The target is the SUKH-3 immunity protein of a toxin-antitoxin system from Micromonospora.

Target sequence: MDPARALTPEQLVGLTGKLAGLRWSWSVAELDRALTELGWSVAAGPTRSGVVLRVGLAPVTDYAELSFSGPAATVLSAMVTAGAVGESEEAVAFRRDAFATAVRAVGAVLGAPADRRPGPAPEVRWAAASGILRVRDGGVFVELALLSPEYATSLDEEVARLADSAAEPSVDEEEW

Starting minibinder sequence: MEFFYGGNRYHYKAQVIIEKAQGNNEEAIKLLEELLEEMDDDEDLGQAIVELYIEELKEKLKQ

Here is the predicted structure of the unmutated complex.
Amino acid sequence: MDPARALTPEQLVGLTGKLAGLRWSWSVAELDRALTELGWSVAAGPTRSGVVLRVGLAPVTDYAELSFSGPAATVLSAMVTAGAVGESEEAVAFRRDAFATAVRAVGAVLGAPADRRPGPAPEVRWAAASGILRVRDGGVFVELALLSPEYATSLDEEVARLADSAAEPSVDEEEW
Amino acid sequence: MEFFYGGNRYHYKAQVIIEKAQGNNEEAIKLLEELLEEMDDDEDLGQAIVELYIEELKEKLKQ
């Protein structure tokens, strides 16, 4: 009985303003200052791999996640949808509509996106003060995330590597 | 390598479990505790997420 729900355009505009305006080196040592600027608190952790933040985005979720790689944070991710998981036509349509709404709301704040990536997991990216703001329909929920420049580069390199591997013939593995 | 999903994978998994339990918070807690038992020790952020959902459900049962 949990209804599908999404962040409202007003919530998305506010979240976009906070994430896009955050000035941060991505150093975990500066986490407390970044959270104070966002007005957020720790809900769980920190652990070695990250921290759960309390962000108060009811009715979707109270939480967002911030991932670490050693002394650096890499991605701050918030769910835009909840209760619309799975592959039913209704769930898929709900997420697609929420994705479009989120793209428009972020665009109302930041203007034209820097990058659009269509496909089965579509995403749109904008430049932000400290990294890259991304809206993505990942196939199970719609996500708004702030990515460090280093993490965004790593993702793009991995995608390129996978595409390269799929294109390569495996007929002559021992080149003599 | 899981840098596409991070801790959100477990946020999603927890929500699926809670939906399957259809408002039976005791059953949801049991299933979430089973998820914790299956997770690798190095999935510490995901474990923290699942534990938060368990704590919230336990708090609802006290009301």

All structures and binding effects here are computed, and only experiments could confirm them.

## Trial 1: Position 42

We mutate the binder's aspartate 42 to asparagine, and the predicted change in binding is negligible. Asp42, in a loop, only grazes the target's Arg48 and Ser49, and asparagine makes no steady contact. The negative charge therefore seems to contribute little, despite the nearby arginine. The starting design remains the template, the best design so far, on which each new mutation is made.

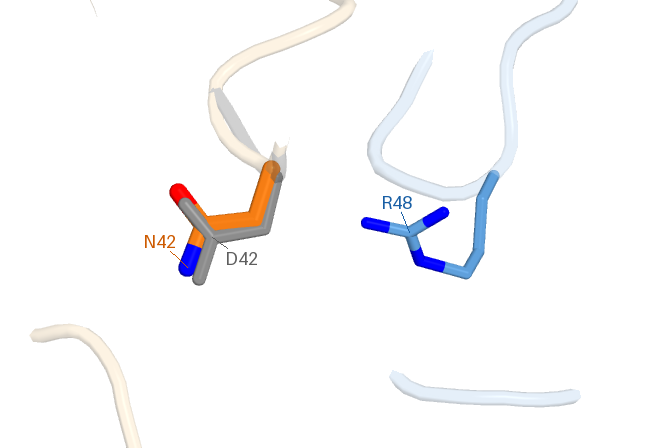
Aspartate 42 to asparagine near the target's Arg48, with the old side chain in gray, the new one in orange and the target in blue. The close-ups each come from a single predicted structure, whose polar contacts are dashed; only those that persist from model to model count as bonds in the text.

## Trial 2: Position 48

Changing alanine 48 to isoleucine, in the binder's third helix, leaves predicted binding as it is. Alanine just reaches the target's Ala44 and Thr47, whereas the larger isoleucine rests against both and adds Val52. Elsewhere, the binder's Phe4 settles against the target's Arg136. Extra contact does not automatically make a better design, and we keep the template.

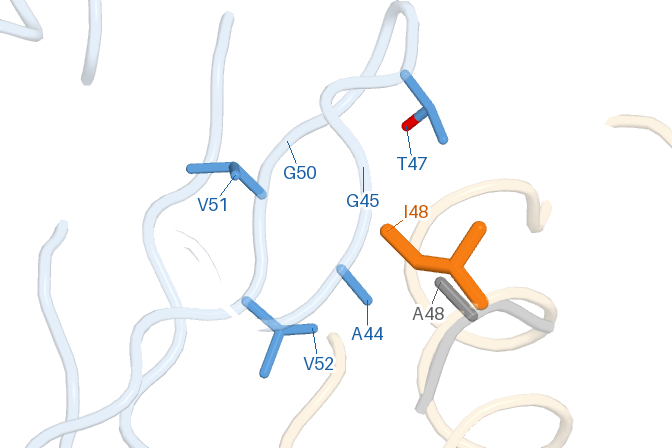
Alanine 48 to isoleucine, with target residues including Ala44, Thr47 and Val52.

## Trial 3: Position 4

Between the template and a variant taking phenylalanine 4 to tryptophan, neither is predicted to be the better binder. Phe4, in the binder's N-terminal loop, touches the target's Val159 and forms a backbone hydrogen bond with Arg136. The bulkier tryptophan holds no steady contact. Since that loss costs little, these interactions may be dispensable in this template, which stays unchanged.

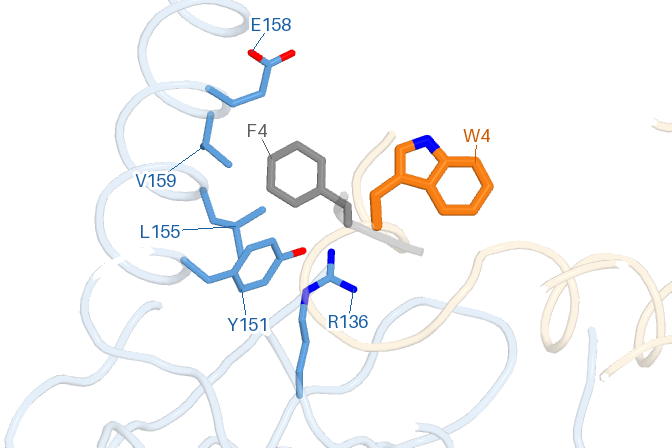
Phenylalanine 4 to tryptophan, with target residues including Arg136 and Val159.

## Trial 4: Position 52

With the mutation of leucine 52 to alanine in place, modelled binding is about the same as for the template. From the third helix, leucine covers a largely nonpolar patch formed by the target's Ala43, Ala44, Val52 and Tyr63. Alanine reaches only Tyr63, but its backbone gains a hydrogen bond to that residue, which may offset the lost packing. Leucine stays.

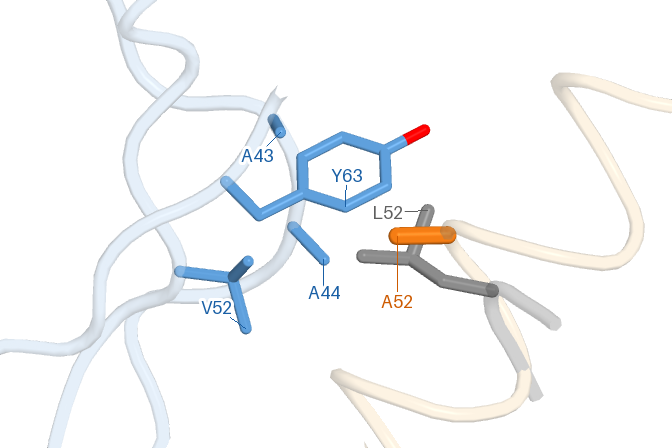
Leucine 52 to alanine, beside the target's Ala43, Ala44, Val52 and Tyr63.

## Trial 5: Position 1

For methionine 1 to asparagine, predicted binding is higher. Methionine, at the very start of the binder, has no steady partner on the target, and the smaller, polar asparagine only brushes Leu162. So faint a contact does not explain the gain. The variant becomes the template.

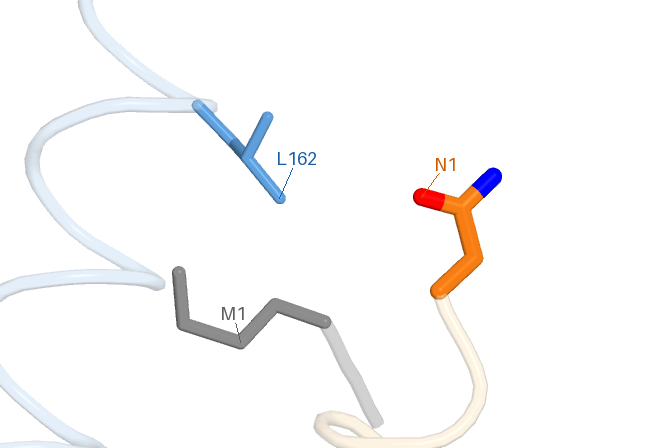
Methionine 1 to asparagine near the target's Leu162, with the old binder laid onto the new pose.

## Trial 6: Position 15

Mutating glutamine 15 to phenylalanine, in the first helix, is predicted to leave complex formation unaffected. Glutamine lies against the target's Val85, while the aromatic ring meets Met79 and Ala82 instead. The binder's Tyr53 also gains a hydrogen bond to the target's Thr61, but the binder's Phe3 loses contact with the target's Glu158. This looks like an even trade, and we keep glutamine.

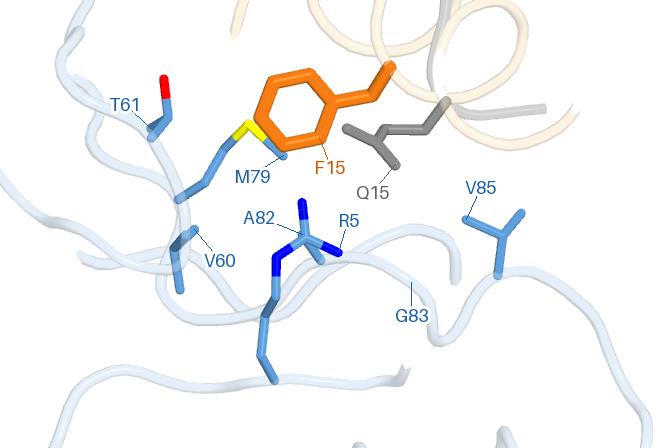
Glutamine 15 to phenylalanine, with target residues including Met79, Ala82 and Val85.

## Trial 7: Position 3

For phenylalanine 3 to leucine, the computed change in binding is essentially nil. Phe3, in the N-terminal loop, leans on Leu155 and Glu158 of a target helix. Leucine keeps both, adds Val159 and forms a backbone hydrogen bond with Arg136. Other contacts appear too, including a salt bridge from the binder's Glu56 to the target's Arg54, without a net benefit. Either hydrophobic side chain seems to serve, and the template stands.

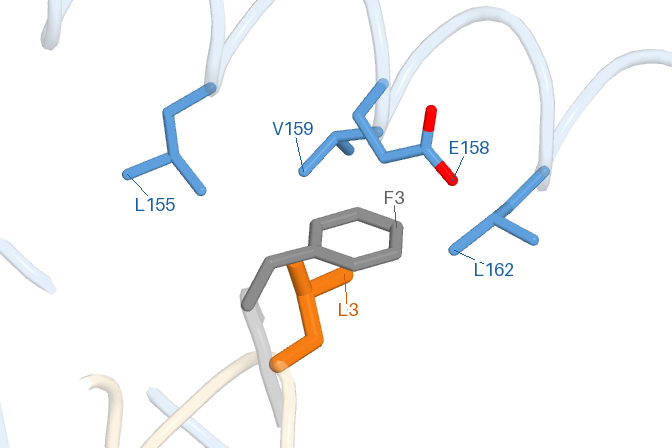
Phenylalanine 3 to leucine, beside the target's Leu155, Glu158, Val159 and Leu162.

## Trial 8: Positions 4, 11 and 19

We combine phenylalanine 4 to tyrosine, histidine 11 to arginine and glutamate 19 to glycine. Their joint effect is to strengthen predicted binding.

In the first helix, His11 hydrogen bonds to the target's Glu65 and touches Met79 and Phe141. Arginine keeps these neighbors, forms salt bridges with Glu65 and Glu143, and hydrogen bonds to both the side chain and backbone of Ser77. A long, positively charged side chain suits this site, where two acidic groups lie beside nonpolar surface.

The other two positions lose contact. Phe4 has a backbone hydrogen bond to the target's Arg136 and touches Val159 and Leu162, whereas tyrosine only skims Arg136. Glu19, in the first helix, rests on the target's Val85, which glycine scarcely reaches. Meanwhile, the binder's Gln15 gains contact with the target's Met79 and Phe141, and the binder's Val16 with the target's Val140. Arginine is a plausible source of the gain, but the trial cannot separate the three mutations. All enter the template.

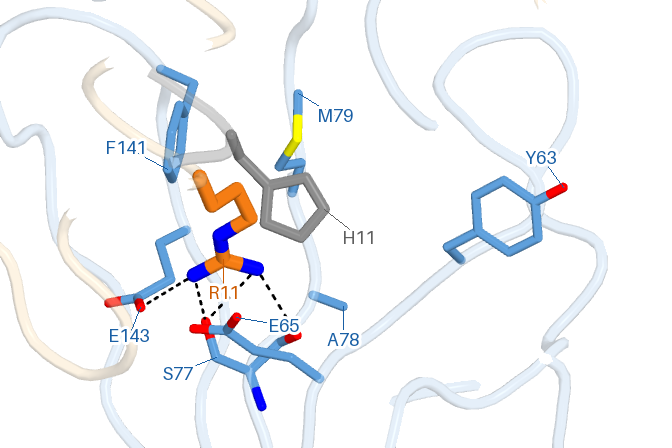
Histidine 11 to arginine, with target residues including Glu65, Ser77, Met79, Phe141 and Glu143.

## Trial 9: Position 15

Comparing the template with a variant taking glutamine 15 to leucine, the better predicted binder is the template. Leucine retains glutamine's contacts with the target's Met79 and Phe141 and adds Val140, an apparently good hydrophobic match. However, the binder's Arg11 loses its salt bridge to the target's Glu143, and the binder's Leu52 loses the target's Ala43. New interactions, from the binder's Asn8 to the target's Glu143 and the binder's Asp44 to the target's Arg48, apparently do not compensate.

Phenylalanine was tolerated here before Arg11 arrived, so the cost may come from disturbing that neighbor rather than from hydrophobicity itself. Glutamine stays.

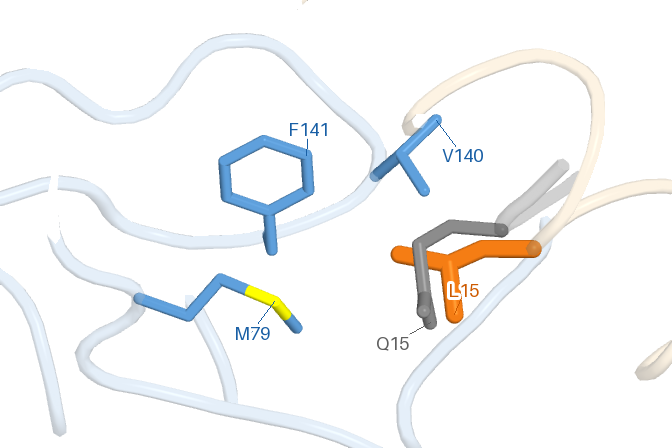
Glutamine 15 to leucine, beside the target's Met79, Val140 and Phe141.

## Trial 10: Position 22

With glutamine 22 changed to valine, expected binding is about level with the template's. Both side chains, in the loop after the first helix, make only glancing contact with the target's Met1. Polarity seems to matter little at this edge of the interface, and we retain glutamine.

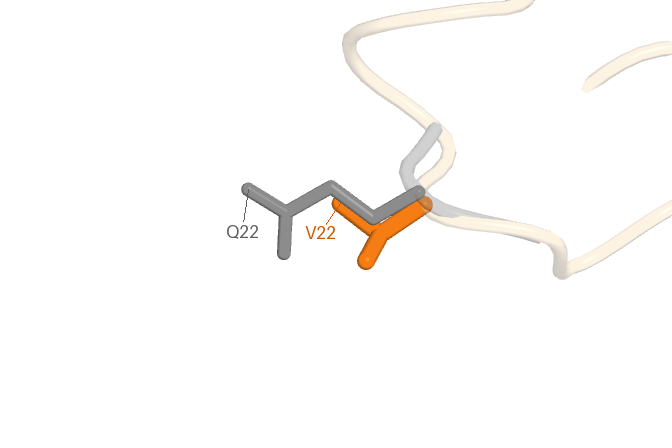
Glutamine 22 to valine, with no target residue close enough to be drawn.

## Trial 11: Positions 1, 3 and 44

For asparagine 1 to alanine, phenylalanine 3 to leucine and aspartate 44 to serine together, predicted binding is steady. Neither residue at position 1 holds a lasting contact. Phe3 now lies against the target's Leu162, while leucine only grazes Tyr151.

Asp44, in the third helix, grips a target loop, hydrogen bonding to the side chains of Thr47 and Ser49 and the backbone of Arg48 and Ser49. Serine keeps the side-chain bonds but loses the backbone bonds and the packing against Arg48. The binder's Ile49 also gains contact with the target's Tyr63. A small polar residue may suffice at position 44, although the mutations could mask one another. None is carried forward.

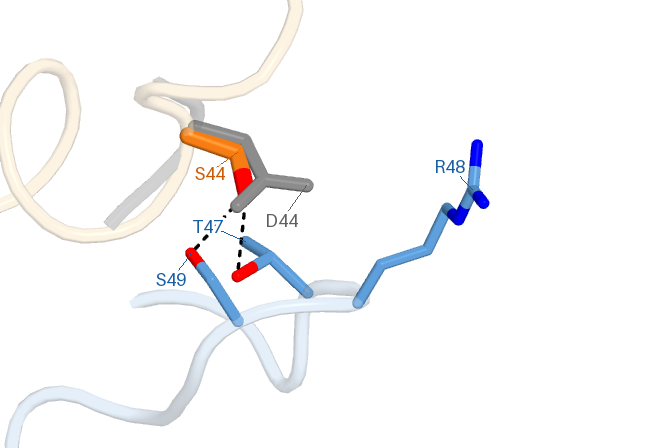
Aspartate 44 to serine, beside the target's Thr47, Arg48 and Ser49.

## Trial 12: Position 56

Shortening glutamate 56 to aspartate is predicted to favor complex formation. In this template, Glu56 of the third helix touches the target's Tyr63 and sits near the like-charged Asp62. Aspartate keeps both relationships and adds a hydrogen bond to Tyr63, while the binder's Gln22 settles against the target's Met1. Because the like charges remain close, the gain more plausibly reflects a better-placed carboxylate than relief of repulsion. Asp56 joins the template.

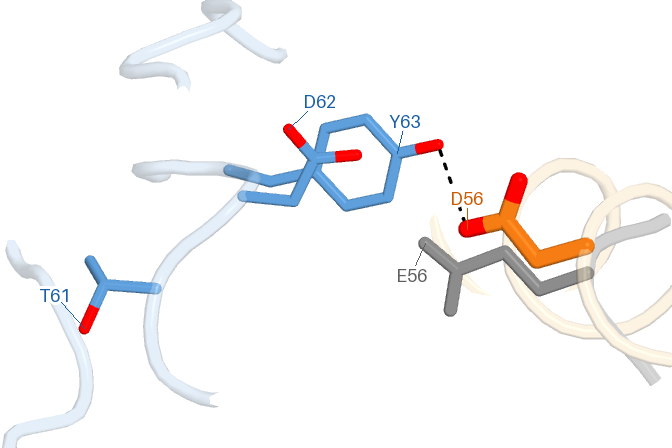
Glutamate 56 to aspartate, beside the target's Thr61, Asp62 and Tyr63.

## Trial 13: Position 8

For asparagine 8 to histidine, the predicted change in binding is an increase. Asn8, in the first helix, makes only marginal contact with the target's Glu65. Histidine lies against Glu65, Val75 and Ser77 and hydrogen bonds to Ser67. Its compact, polar ring seems well suited to strands that offer both packing surface and hydroxyl groups.

The binder's Phe3 also gains a backbone hydrogen bond to the target's Tyr151 and contacts with Ser154 and Leu155, while the binder's Leu45 loses a backbone bond to the target's Ser49. We carry His8 forward.

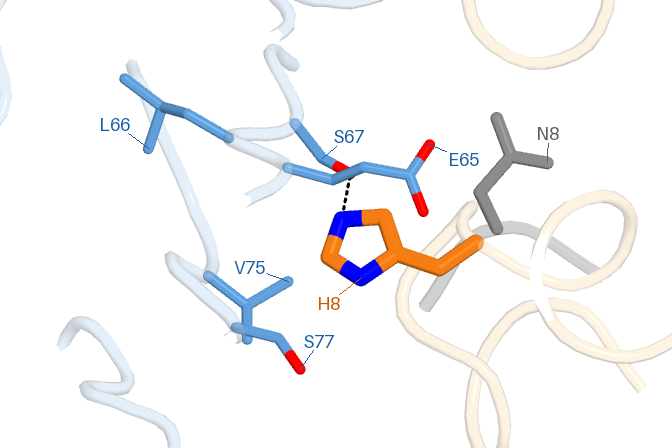
Asparagine 8 to histidine, with target residues including Glu65, Ser67, Val75 and Ser77.

## Trial 14: Position 8

What the mutation of histidine 8 to tyrosine does to modelled binding is weaken it. Tyrosine still touches the target's Ser77 and makes hydrogen bonds to Glu143 and, through backbone, to Glu65, but it gives up Val75 and the bond to Ser67. The binder's Tyr4 and Gly6 lose backbone hydrogen bonds to the target's Arg136 and Ser67, respectively, although the binder's Leu45 regains its bond to the target's Ser49. The longer ring may unsettle the binder's N-terminal loop. Histidine stays.

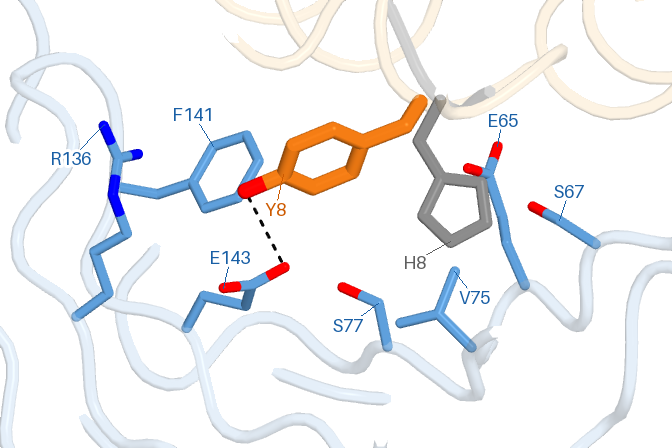
Histidine 8 to tyrosine, with target residues including Glu65, Ser67, Ser77 and Glu143.

## Trial 15: Position 16

Of the template and a variant taking valine 16 to arginine, neither is expected to bind better. Val16, in the first helix, touches the target's Val85 and Val140. Arginine keeps only Val140 and forms no salt bridge, while the binder's Gly6 gains a backbone hydrogen bond to the target's Tyr151. The position appears tolerant, and the template is unchanged.

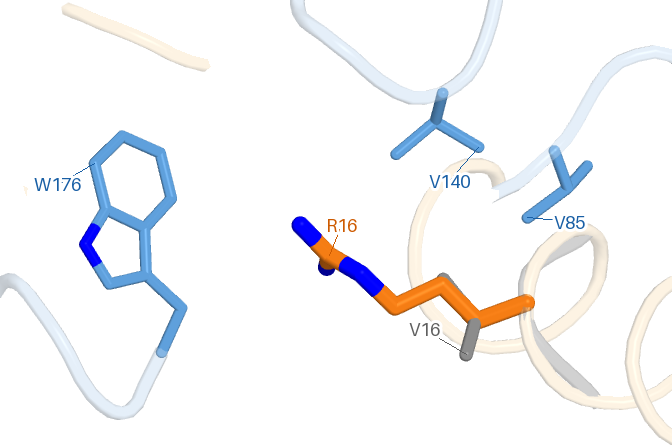
Valine 16 to arginine, beside the target's Val85, Val140 and Trp176.

## Trial 16: Positions 5, 11 and 45

With tyrosine 5 to phenylalanine, arginine 11 to phenylalanine and leucine 45 to glycine in place, predicted binding is far weaker than for the template. Tyr5, in the N-terminal loop, has no steady contact, and its replacement only skims the target's Arg134, Arg136 and Glu143. Phe11 touches just the target's Glu65, and its uncharged ring cannot reproduce arginine's salt bridges or hydrogen bonds. Leu45, in the third helix, covers the target's Ser49, Gly50 and Val51, whereas glycine hardly reaches Thr47 and Ser49.

The binder shifts on the target. Its Asp44 gains a backbone hydrogen bond to the target's Ser49, but its Phe3 loses the bond to the target's Tyr151, and its Gly6 and His8 both lose theirs to the target's Ser67. Weakening two helices' contacts at once probably explains the large drop, though no single mutation can be blamed. We keep the template.

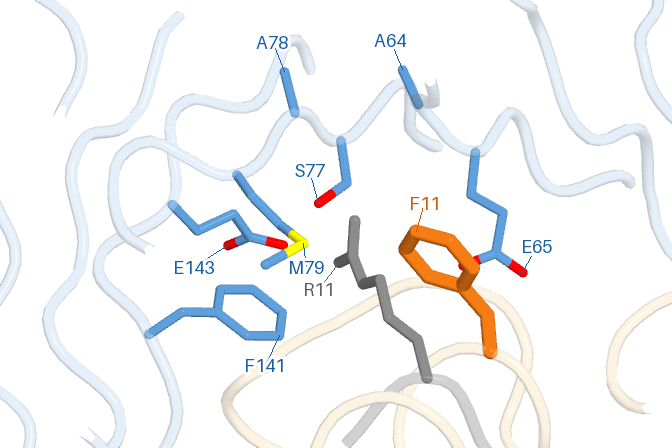
Arginine 11 to phenylalanine, with target residues including Glu65, Ser77, Met79, Phe141 and Glu143.

## What this target wants from a binder

The best design is the template from trial 13, carrying Asn1, Tyr4, His8, Arg11, Gly19 and Asp56. It is predicted to bind far better than the starting design, and its interface is modelled with confidence.

Final sequence: NEFYYGGHRYRYKAQVIIGKAQGNNEEAIKLLEELLEEMDDDEDLGQAIVELYIEDLKEKLKQ

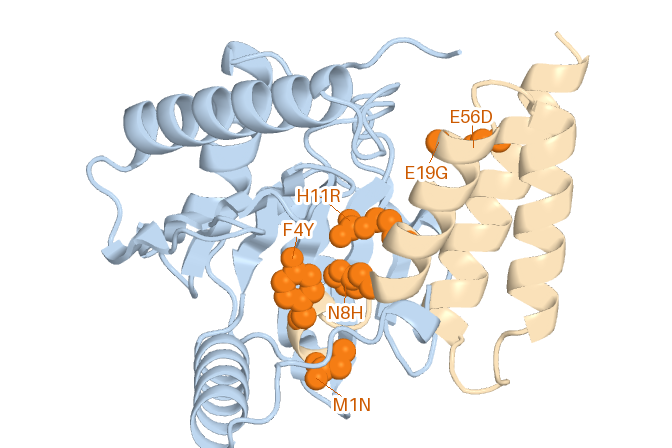
The whole final complex, with the target in pale blue, the binder in pale orange and side chains that differ from the start as orange spheres.

In the binder's first helix, the predictions favor a compact polar ring at position 8, with histidine reaching the target's Ser67. They also favor designs with arginine at 11, bridging the target's Glu65 and Glu143, although that residue was never tested alone. Beside it, the binder's Tyr12, Gln15 and Val16 cover the target's nonpolar Met79, Val85, Val140 and Phe141.

In the third helix, the favored design has a small hydrogen-bonding residue at 44 for the target's Thr47 to Ser49 loop, and hydrophobic residues at 45, 49 and 52, though alanine is tolerated at 52. At 56, aspartate is preferred to glutamate for reaching the target's Tyr63. The binder's N-terminal loop adds a hydrophobic side chain at 3 and backbone hydrogen bonds from positions 3, 4 and 6. Asparagine is preferred to methionine at 1, for no evident structural reason.

The predictions argue against tyrosine at 8, leucine at 15 alongside Arg11, and the combination that removes both Arg11 and Leu45. Added bulk at 4 or 48 brings no predicted gain. Overall, they favor well-placed polar groups that leave the neighboring interactions intact.